Mutating an antibody Fv against a bacterial retroviral aspartyl protease

The target is a retroviral aspartyl protease from bacteria, possibly one domain of it: MPRVRNRRSASVGTFTSPLRIADVNGRQSREVEATVDTGAAYTVLPGRLLRELNVEPLGQRRLLLADGRRMNADIGEARATIDGETVTTLVIFGEDDAPPLLGAYTLEGLGLAVDPVEQRLVPAHLIMYQARLSPLPALA

The starting Fv is: VH: QVQLVQSGAEVKKPGASVKVSCKAFGYNTTNYDIHWVRQAPGQGLEWVGWINLSSGDTKYAQKFQGRVTMTRDTSISTAYMELSRLRSDDTAVYYCARFYYGPDGKYKAVWGQGTMVTVSS VL: DIQMTQSPSSVSASVGDRVTIACRASQDIGNSLNWYQQRPGKAPQLLIYAADKLGSGVPSRFSGSGSGTDFTLTINSLQPEDFATYYCQQDYYDIYTFGGGTKLEIK

Co-folded model of the target and the binder:
């Protein structure tokens, strides 16, 4: 099992955002108010919530926490919806009452970025994908 | 700190329509559902439907299909529920509510104060 | 839609009593069952979610149990503030349904 750090950089979750989490078939869903944490790679959800939604564990990941502790956690696939946009994303099964965290991979999949001044989610614009097709961002 | 504030009481005649508003406070975003639940005097709670404030998506209880319309104005974080062709048995308190798992991992319910709608001849 | 049946419709009890209220779903809803308390003239307040989890600030004398179709709310050692109406509510799909309510009255 690959070693995965659920802490990409030193950052602080400073606001919350609602999102809708559903199983991959979209049959059940729940609204979740999660702390936005761009320093976390994966979204972490309460394990009870994911079982309630019938999200199937795909396997375990060995996580290295920011304080140096290690843990094994199940990882699964769920659908995340923000502002009518939906992505299938990997989620970590937290403890049953774990604080929900909205991680960077889910935000990137939704095309969202953090506006740290207004403390809200904004479109990331896919300029970086378009810039891969262009040598430099000439817009600056 | 999430707060839902509803419009004031309404008195209507049978056959009219009523539009109740629910303004949400405490968020930087409108990406959440507002539910509507009614309660006739001395009766139980009855779910009417929900609307997502951001997308405008709706779901209505079968009983209200064809008579209820939910709309929103994202610029003022406000949901609306309009009920048409009113009958006397539509007399009720109409609540808006939000149901969600909070950032502490616990499920929460936040209710507006209720709007009394009286339908009488 | 999923129908929720509560029983009894009313209960008379004294302070200090233990009271049990039942709720039955018309189909298997797993643990997608919440309990609300409503005092006269007030909006409902969450007591129990996911069948058996206490809501924030809810006293431990309240407990929930059950899964599938049969659910129970238990109030141990009733207090004066517990005389109210209690509703179960399912949130299994994106259509919610409330039970008919159980009025708990002082004997």
């Amino acid at each position: 099992m690959p070693r995965v750090r659920n802490r990409r950089s030193a950052s602080v979750g400073t606001f919350t955002s609602p999102l809708r989490i559903a199983d991959v078939n979209g049959r059940q869903s729940r609204e979740v108010e999660a702390t936005v944490d761009t320093g976390a790679a994966y979204t972490v959800l309460p394990g009870r919530l994911l079982r309630e939604l019938n999200v199937e564990p795909l396997g375990q990941r060995r996580l290295l926490l920011a304080d140096g502790r290690r843990m094994n956690a199940d990882i699964g696939e769920a659908r995340a919806t923000i502002d009518g946009e939906t992505v299938t994303t990997l989620v970590i099964f937290g403890e049953d009452d774990a604080p929900p965290l909205l991680g960077a991979y889910t935000l990137e999949g939704l095309g969202l970025a953090v506006d740290p001044v207004e403390q809200r989610l904004v479109p990331a614009h896919l300029i970086m994908y378009q810039a891969r097709l262009s040598p430099l961002p000439a817009l600056a | 700190q999430v707060q839902l504030v509803q419009s004031g009481a309404e008195v209507k005649k049978p056959g009219a329509s009523v539009k109740v508003s629910c303004k949400a406070f405490g968020y930087n975003t409108t990406n959440y559902d507002i539910h509507w639940v009614r309660q006739a005097p001395g009766q139980g709670l009855e779910w009417v439907g929900w609307i997502n404030l951001s997308s405008g998506d709706t779901k209505y209880a079968q009983k209200f299909q064809g008579r209820v319309t939910m709309t929103r104005d994202t610029s003022i974080s406000t949901a609306y529920m309009e009920l048409s062709r009113l009958r006397s048995d539509d007399t009720a308190v109409y609540y808006c509510a939000r149901f969600y798992y909070g950032p502490d991992g616990k499920y929460k319910a936040v209710w507006g104060q209720g709007t009394m709608v009286t339908v009488s001849s | 839609d999923i129908q929720m049946t509560q029983s009894p419709s009313s209960v008379s009890a004294s302070v200090g009593d233990r009271v049990t209220i039942a709720c039955r779903a018309s189909q298997d809803i797993g643990n997608s069952l919440n309990w609300y308390q409503q005092r006269p003239g007030k909006a409902p307040q969450l007591l129990i979610y996911a069948a058996d989890k206490l809501g924030s600030g809810v006293p431990s004398r309240f407990s929930g149990s059950g899964s599938g179709t049969d659910f129970t709310l238990t109030i141990n050692s009733l207090q004066p503030e517990d005389f109210a109406t209690y509703y179960c509510q399912q949130d299994y799909y994106d259509i919610y349904t409330f039970g008919g309510g159980t009025k708990l009255e002082i004997k």

All structures and binding effects described here come from computation, not measurement.

1. If H:G102T is introduced into the binder, binding is predicted to weaken relative to the starting design, our initial reference. (H: and L: mark the binder's heavy and light chains, target residues have no prefix, and each chain is numbered sequentially.) H:G102, in CDR-H3, only grazes E33 and P100. The threonine candidate cannot be placed reliably on the target, so we can only infer that the loop needs glycine's small size or backbone freedom.

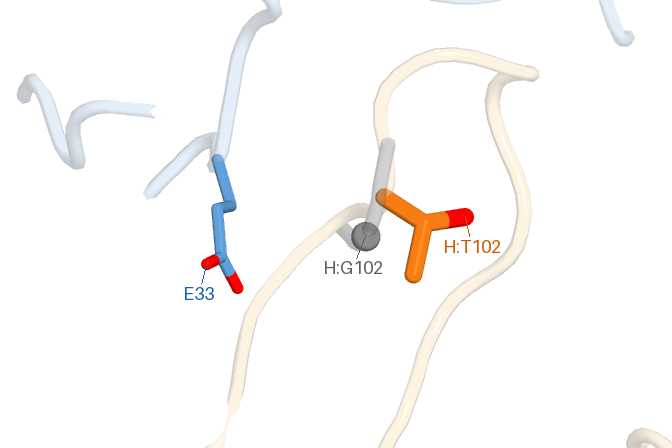
H:G102T is overlaid on the reference pose near E33, with the old side chain gray, the new one orange and target residues blue. The close-ups each come from a single predicted structure, whose polar contacts are dashed; the discussion ignores those that don't recur across predictions.

2. The predicted interface for L:S32K+L:D52A is worse than that of the reference. L:S32 in CDR-L1 hydrogen-bonds to R30, and L:D52 in CDR-L2 forms a salt bridge with R48. The candidate's pose is uncertain, but lysine would bring positive charge near one arginine, and alanine cannot pair with the other. Either mutation could be responsible.

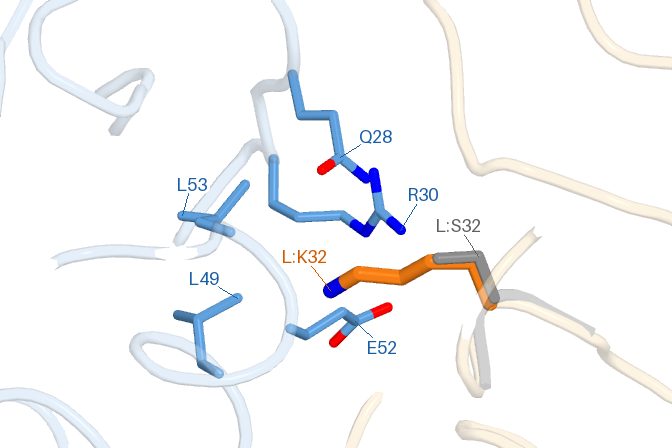
L:S32K is overlaid on the reference pose near Q28, R30, L49, E52 and L53.

3. On a first computed look, L:D91Q+L:Y92T seems to hurt binding. In CDR-L3, L:D91 holds R30 through a salt bridge and a backbone hydrogen bond, while L:Y92 lies against Q28 and bonds to it through its own backbone. No dependable pose emerges, and the effects of losing the charge and the ring cannot be separated.

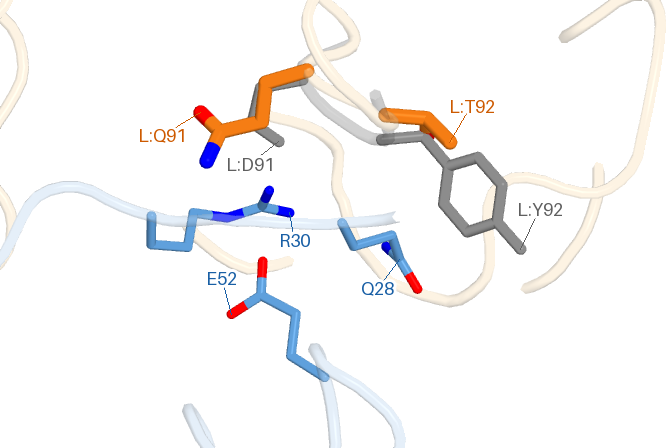
L:D91Q+L:Y92T is overlaid on the reference pose beside Q28, R30 and E52.

4. With H:N31Q in the binder, binding is expected to weaken. H:N31 in CDR-H1 hydrogen-bonds to the backbones of P18 and D83 and rests against I82 and D83. Glutamine keeps the amide but adds a methylene, which may overshoot those backbone partners, though the new contacts are too uncertain to confirm this.

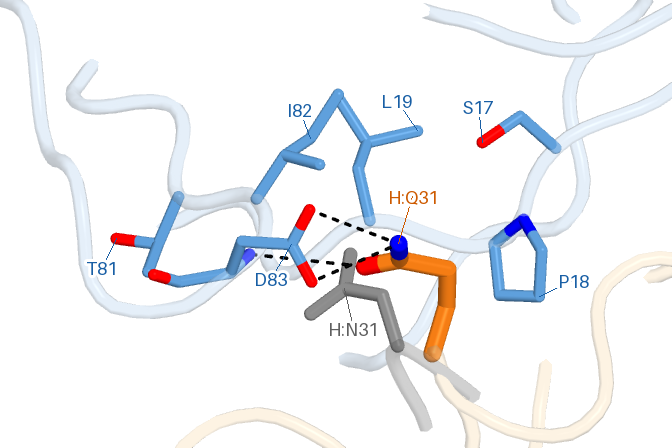
H:N31Q is shown among S17, P18, L19, T81, I82 and D83.

5. The modelled interface for L:K53N is far better than that of the reference. This CDR-L2 lysine presses against R48, putting two positive charges together. Asparagine keeps the contact and adds a hydrogen bond, probably turning repulsion into attraction. Elsewhere, Q28 gains a hydrogen bond from L:S32 and loses its contact with L:Y93. This candidate becomes the reference.

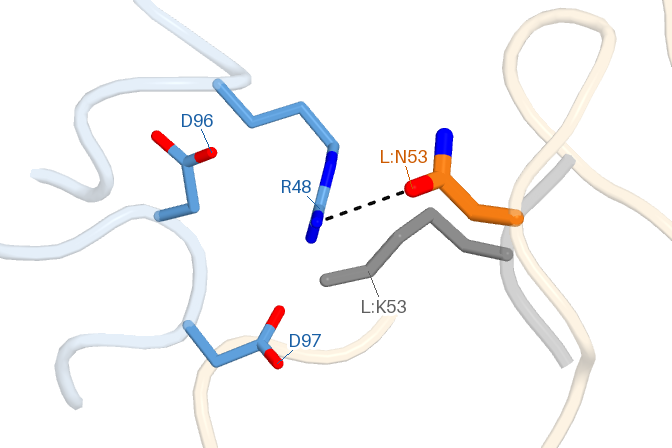
L:K53N is shown with R48, D96 and D97.

6. At a glance, H:G105A seems to hurt predicted binding severely. H:G105 in CDR-H3 skims P46 and the loop from D97 to P100. Even a methyl group may crowd this spot or alter the CDR's shape while offering no polar bond in return, but there is no trustworthy pose to check.

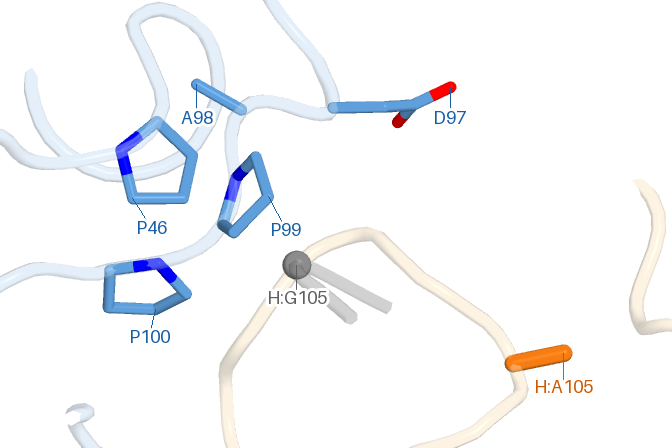
H:G105A is overlaid on the reference pose near P46 and D97 through P100.

7. If H:G105P is introduced instead, binding is predicted to weaken sharply. The glycine's light contacts again give way to an uncertain pose. Proline restricts the backbone and removes its amide hydrogen, which plausibly conflicts with the path CDR-H3 takes here.

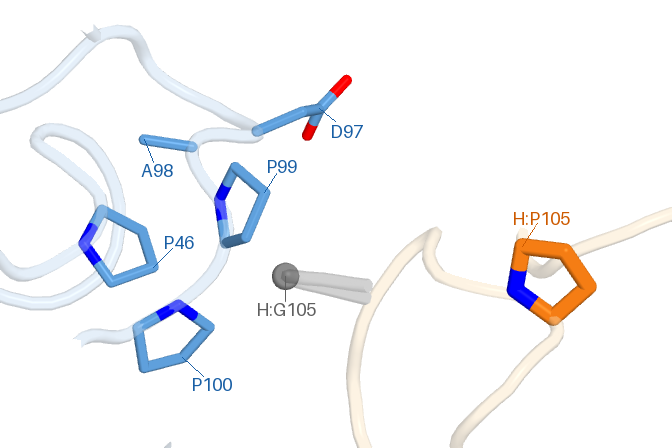
H:G105P is overlaid on the reference pose near P46 and D97 through P100.

8. For H:G102Q+L:S32A, the computed interface is far worse than that of the reference. Glutamine adds bulk where glycine brushes E33 and P100, and alanine removes the hydroxyl with which L:S32 bonds to Q28 and R30. Both are plausible costs, but with two mutations and no settled pose, neither can be singled out.

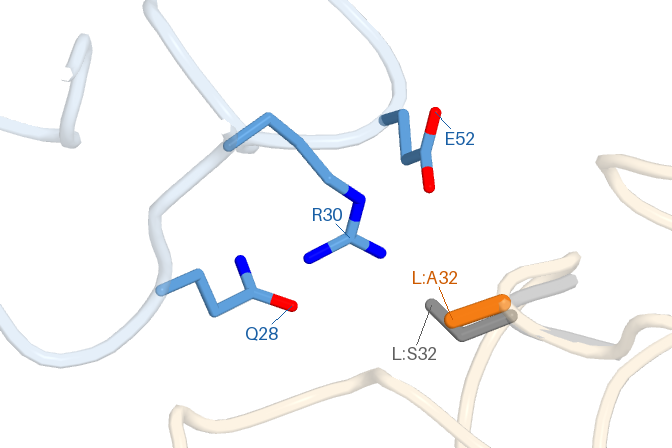
L:S32A is shown with Q28, R30 and E52.

9. On a quick reading of the prediction, L:N31S+L:D91S seems to help binding. In CDR-L1, L:N31 and its replacement both just reach E52. L:D91 pairs with R30 but also sits near the negative E52; serine swaps the salt bridge for a hydrogen bond and keeps the backbone bond. L:D94 gains contact with Q28 and hydrogen bonds to S29, while L:Y92 loses its backbone bond to Q28. Relief of repulsion may explain the gain, although neither mutation is tested alone. Both pass into the new reference.

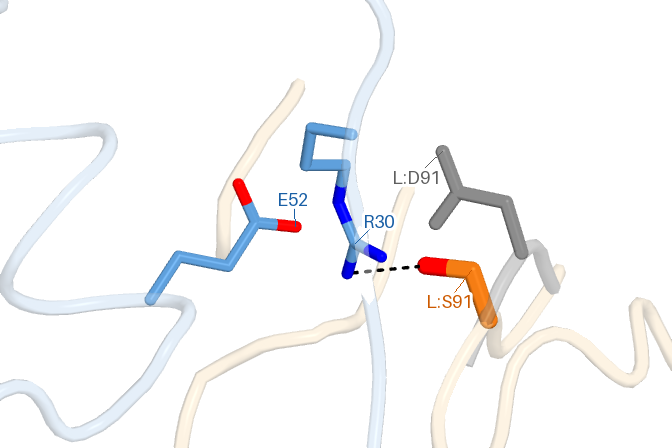
L:D91S is shown with R30 and E52.

10. Introducing H:Y32I is expected to improve binding. In the current reference, this CDR-H1 tyrosine makes only marginal contact with E31, whereas isoleucine settles against both P18 and E31. The compact, branched side chain apparently fits this surface better, even though H:Y27 loses contact with E33. The candidate becomes the reference.

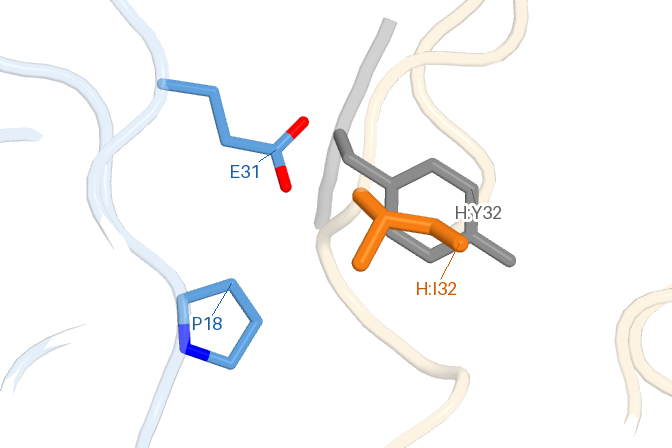
H:Y32I is shown with P18 and E31.

11. The predicted interface for H:G102L is far worse than that of the reference. Like glycine, leucine hardly meets E33 and P100, and H:I32 loses contact with P18. These contacts do not explain so large a drop; a backbone preference for glycine would fit all three replacements seen here.

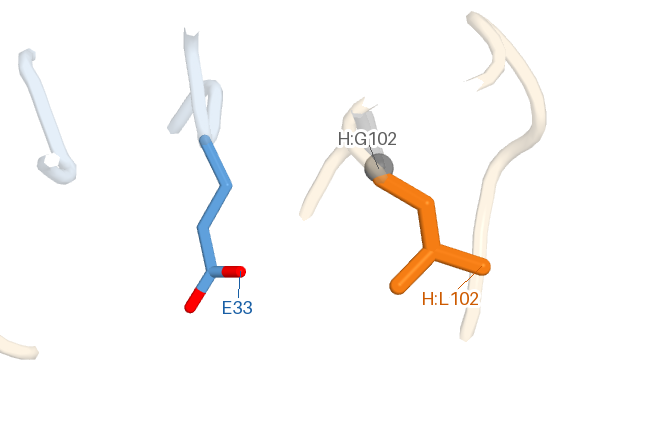
H:G102L is shown beside E33.

12. At first pass, H:S55N seems neutral for computed binding. Serine and asparagine alike only graze G84 from CDR-H2, which suggests that this position lies too near the edge of the interface for the exchange to matter. The reference keeps serine.

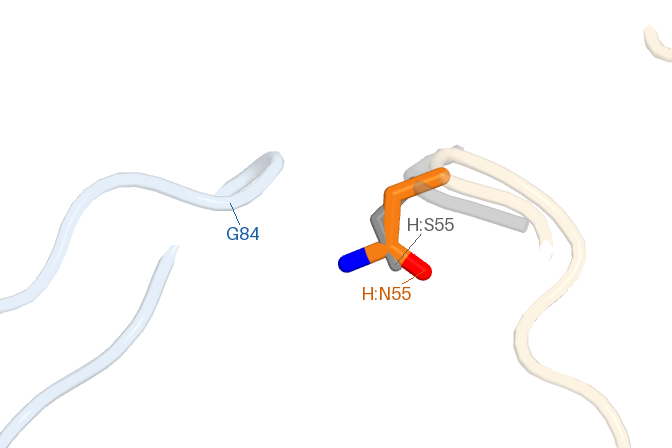
H:S55N is shown beside G84.

13. If H:G105S is introduced, binding is predicted to stay about the same. Where glycine merely skims the target, serine rests on D97 and hydrogen-bonds to its backbone. L:Y93 also gains a backbone bond with R27, while H:I32 loses contact with P18. Given the result for alanine, the hydroxyl's bond may repay the cost of adding a side chain. The reference keeps glycine.

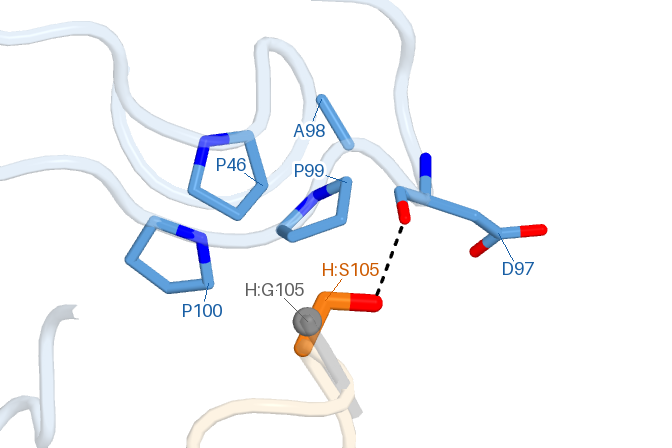
H:G105S is shown with P46 and D97 through P100.

14. For L:Y96F, the modelled interface is worse than that of the reference. This CDR-L3 tyrosine touches R30 only lightly. Phenylalanine makes no consistent target contact, and the side-chain hydrogen bond from L:S91 to R30 disappears. The tyrosine hydroxyl may therefore help organize the groups around that arginine.

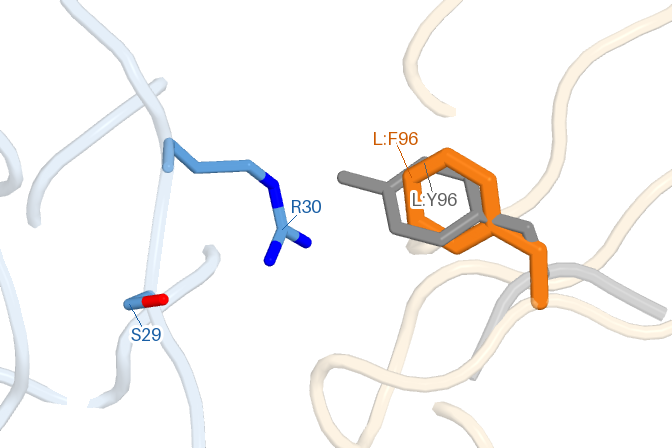
L:Y96F is shown with S29 and R30.

15. On a brief look, H:D33S seems to leave predicted binding about the same. H:D33 in CDR-H1 forms a salt bridge with R20 but lies close to the like-charged E31. Serine hydrogen-bonds to R20 and keeps the backbone bond to E31, while the contacts of H:W50 with R20 and H:P103 with E33 lapse. Lost attraction and relieved repulsion may roughly cancel. Aspartate stays in the reference.

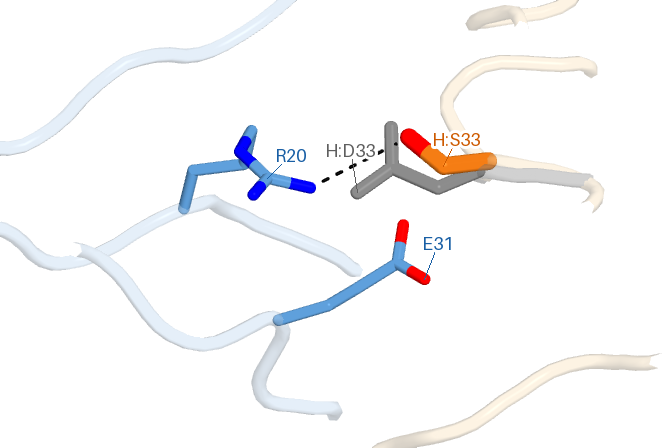
H:D33S is shown with R20 and E31.

16. With H:D33R in place, binding is expected to weaken greatly. The salt bridge gives way to an arginine pressed against R20, and the backbone bond to E31 is gone. The pose shifts, and H:W50 loses contact with R20. Since neutral serine is tolerated, the likely cause is the added positive charge and bulk.

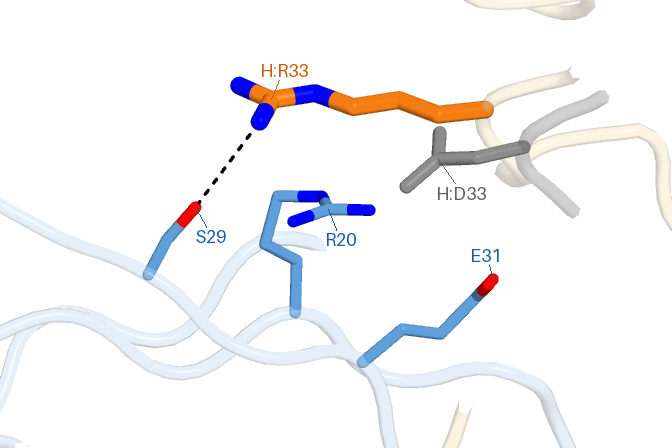
H:D33R is shown with R20, S29 and E31.

17. The computed interface for H:S54N is about equal to that of the reference. Either residue hydrogen-bonds to D83 from CDR-H2, so a small polar side chain appears sufficient. H:N31 loses its bond to the P18 backbone and its contact with I82, at no clear net cost. The mutation is not carried forward.

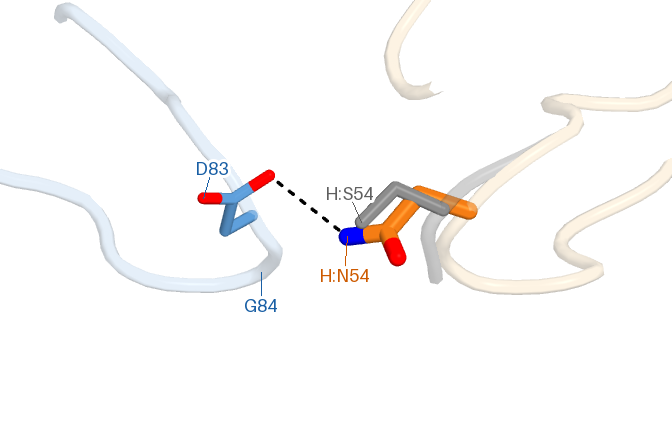
H:S54N is shown with D83 and G84.

The best design overall is candidate 10, which carries H:Y32I+L:N31S+L:K53N+L:D91S. Its interface is modelled with confidence, and it is predicted to bind far better than the starting Fv.

Its sequence is: VH: QVQLVQSGAEVKKPGASVKVSCKAFGYNTTNIDIHWVRQAPGQGLEWVGWINLSSGDTKYAQKFQGRVTMTRDTSISTAYMELSRLRSDDTAVYYCARFYYGPDGKYKAVWGQGTMVTVSS VL: DIQMTQSPSSVSASVGDRVTIACRASQDIGSSLNWYQQRPGKAPQLLIYAADNLGSGVPSRFSGSGSGTDFTLTINSLQPEDFATYYCQQSYYDIYTFGGGTKLEIK

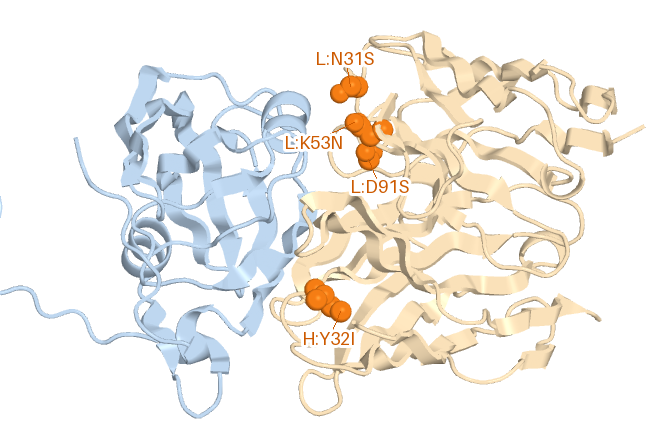
The whole final complex shows the target in pale blue and the binder in pale orange, with side chains that differ from the start as orange spheres.

The predictions favor a binder that keeps CDR-H3 along the target strand from R30 to E33. H:Y101 pairs its backbone with E31 and E33, lies against R30, V32 and L49, and hydrogen-bonds to E52. H:Y100 adds aromatic contact, and H:R98 forms salt bridges with E31 and E33. These three are not mutated, so their importance is inferred from contacts alone. In CDR-H1 and CDR-H2, the favored residues are the short amide of H:N31 for the P18 and D83 backbones, the branched H:I32 against P18 and E31, aspartate or serine at H:33 facing R20, and serine or asparagine at H:54 facing D83.

On the light chain, the predictions favor small hydrogen-bonding partners for the target's arginines: L:N53 alongside the acidic L:D52 at R48, and L:S32 and L:S91 at R30, supported by the hydroxyl of L:Y96. The evidence for L:S32, L:D52 and L:S91 comes from contacts and paired mutations. An acid is not automatically the best partner for arginine when a target glutamate lies nearby.

The predictions disfavor positive side chains next to R20 or R48, and possibly R30, as well as a longer amide at H:31 and the tested replacements of H:G102. At H:105, they accept glycine or serine and weigh heavily against alanine and proline.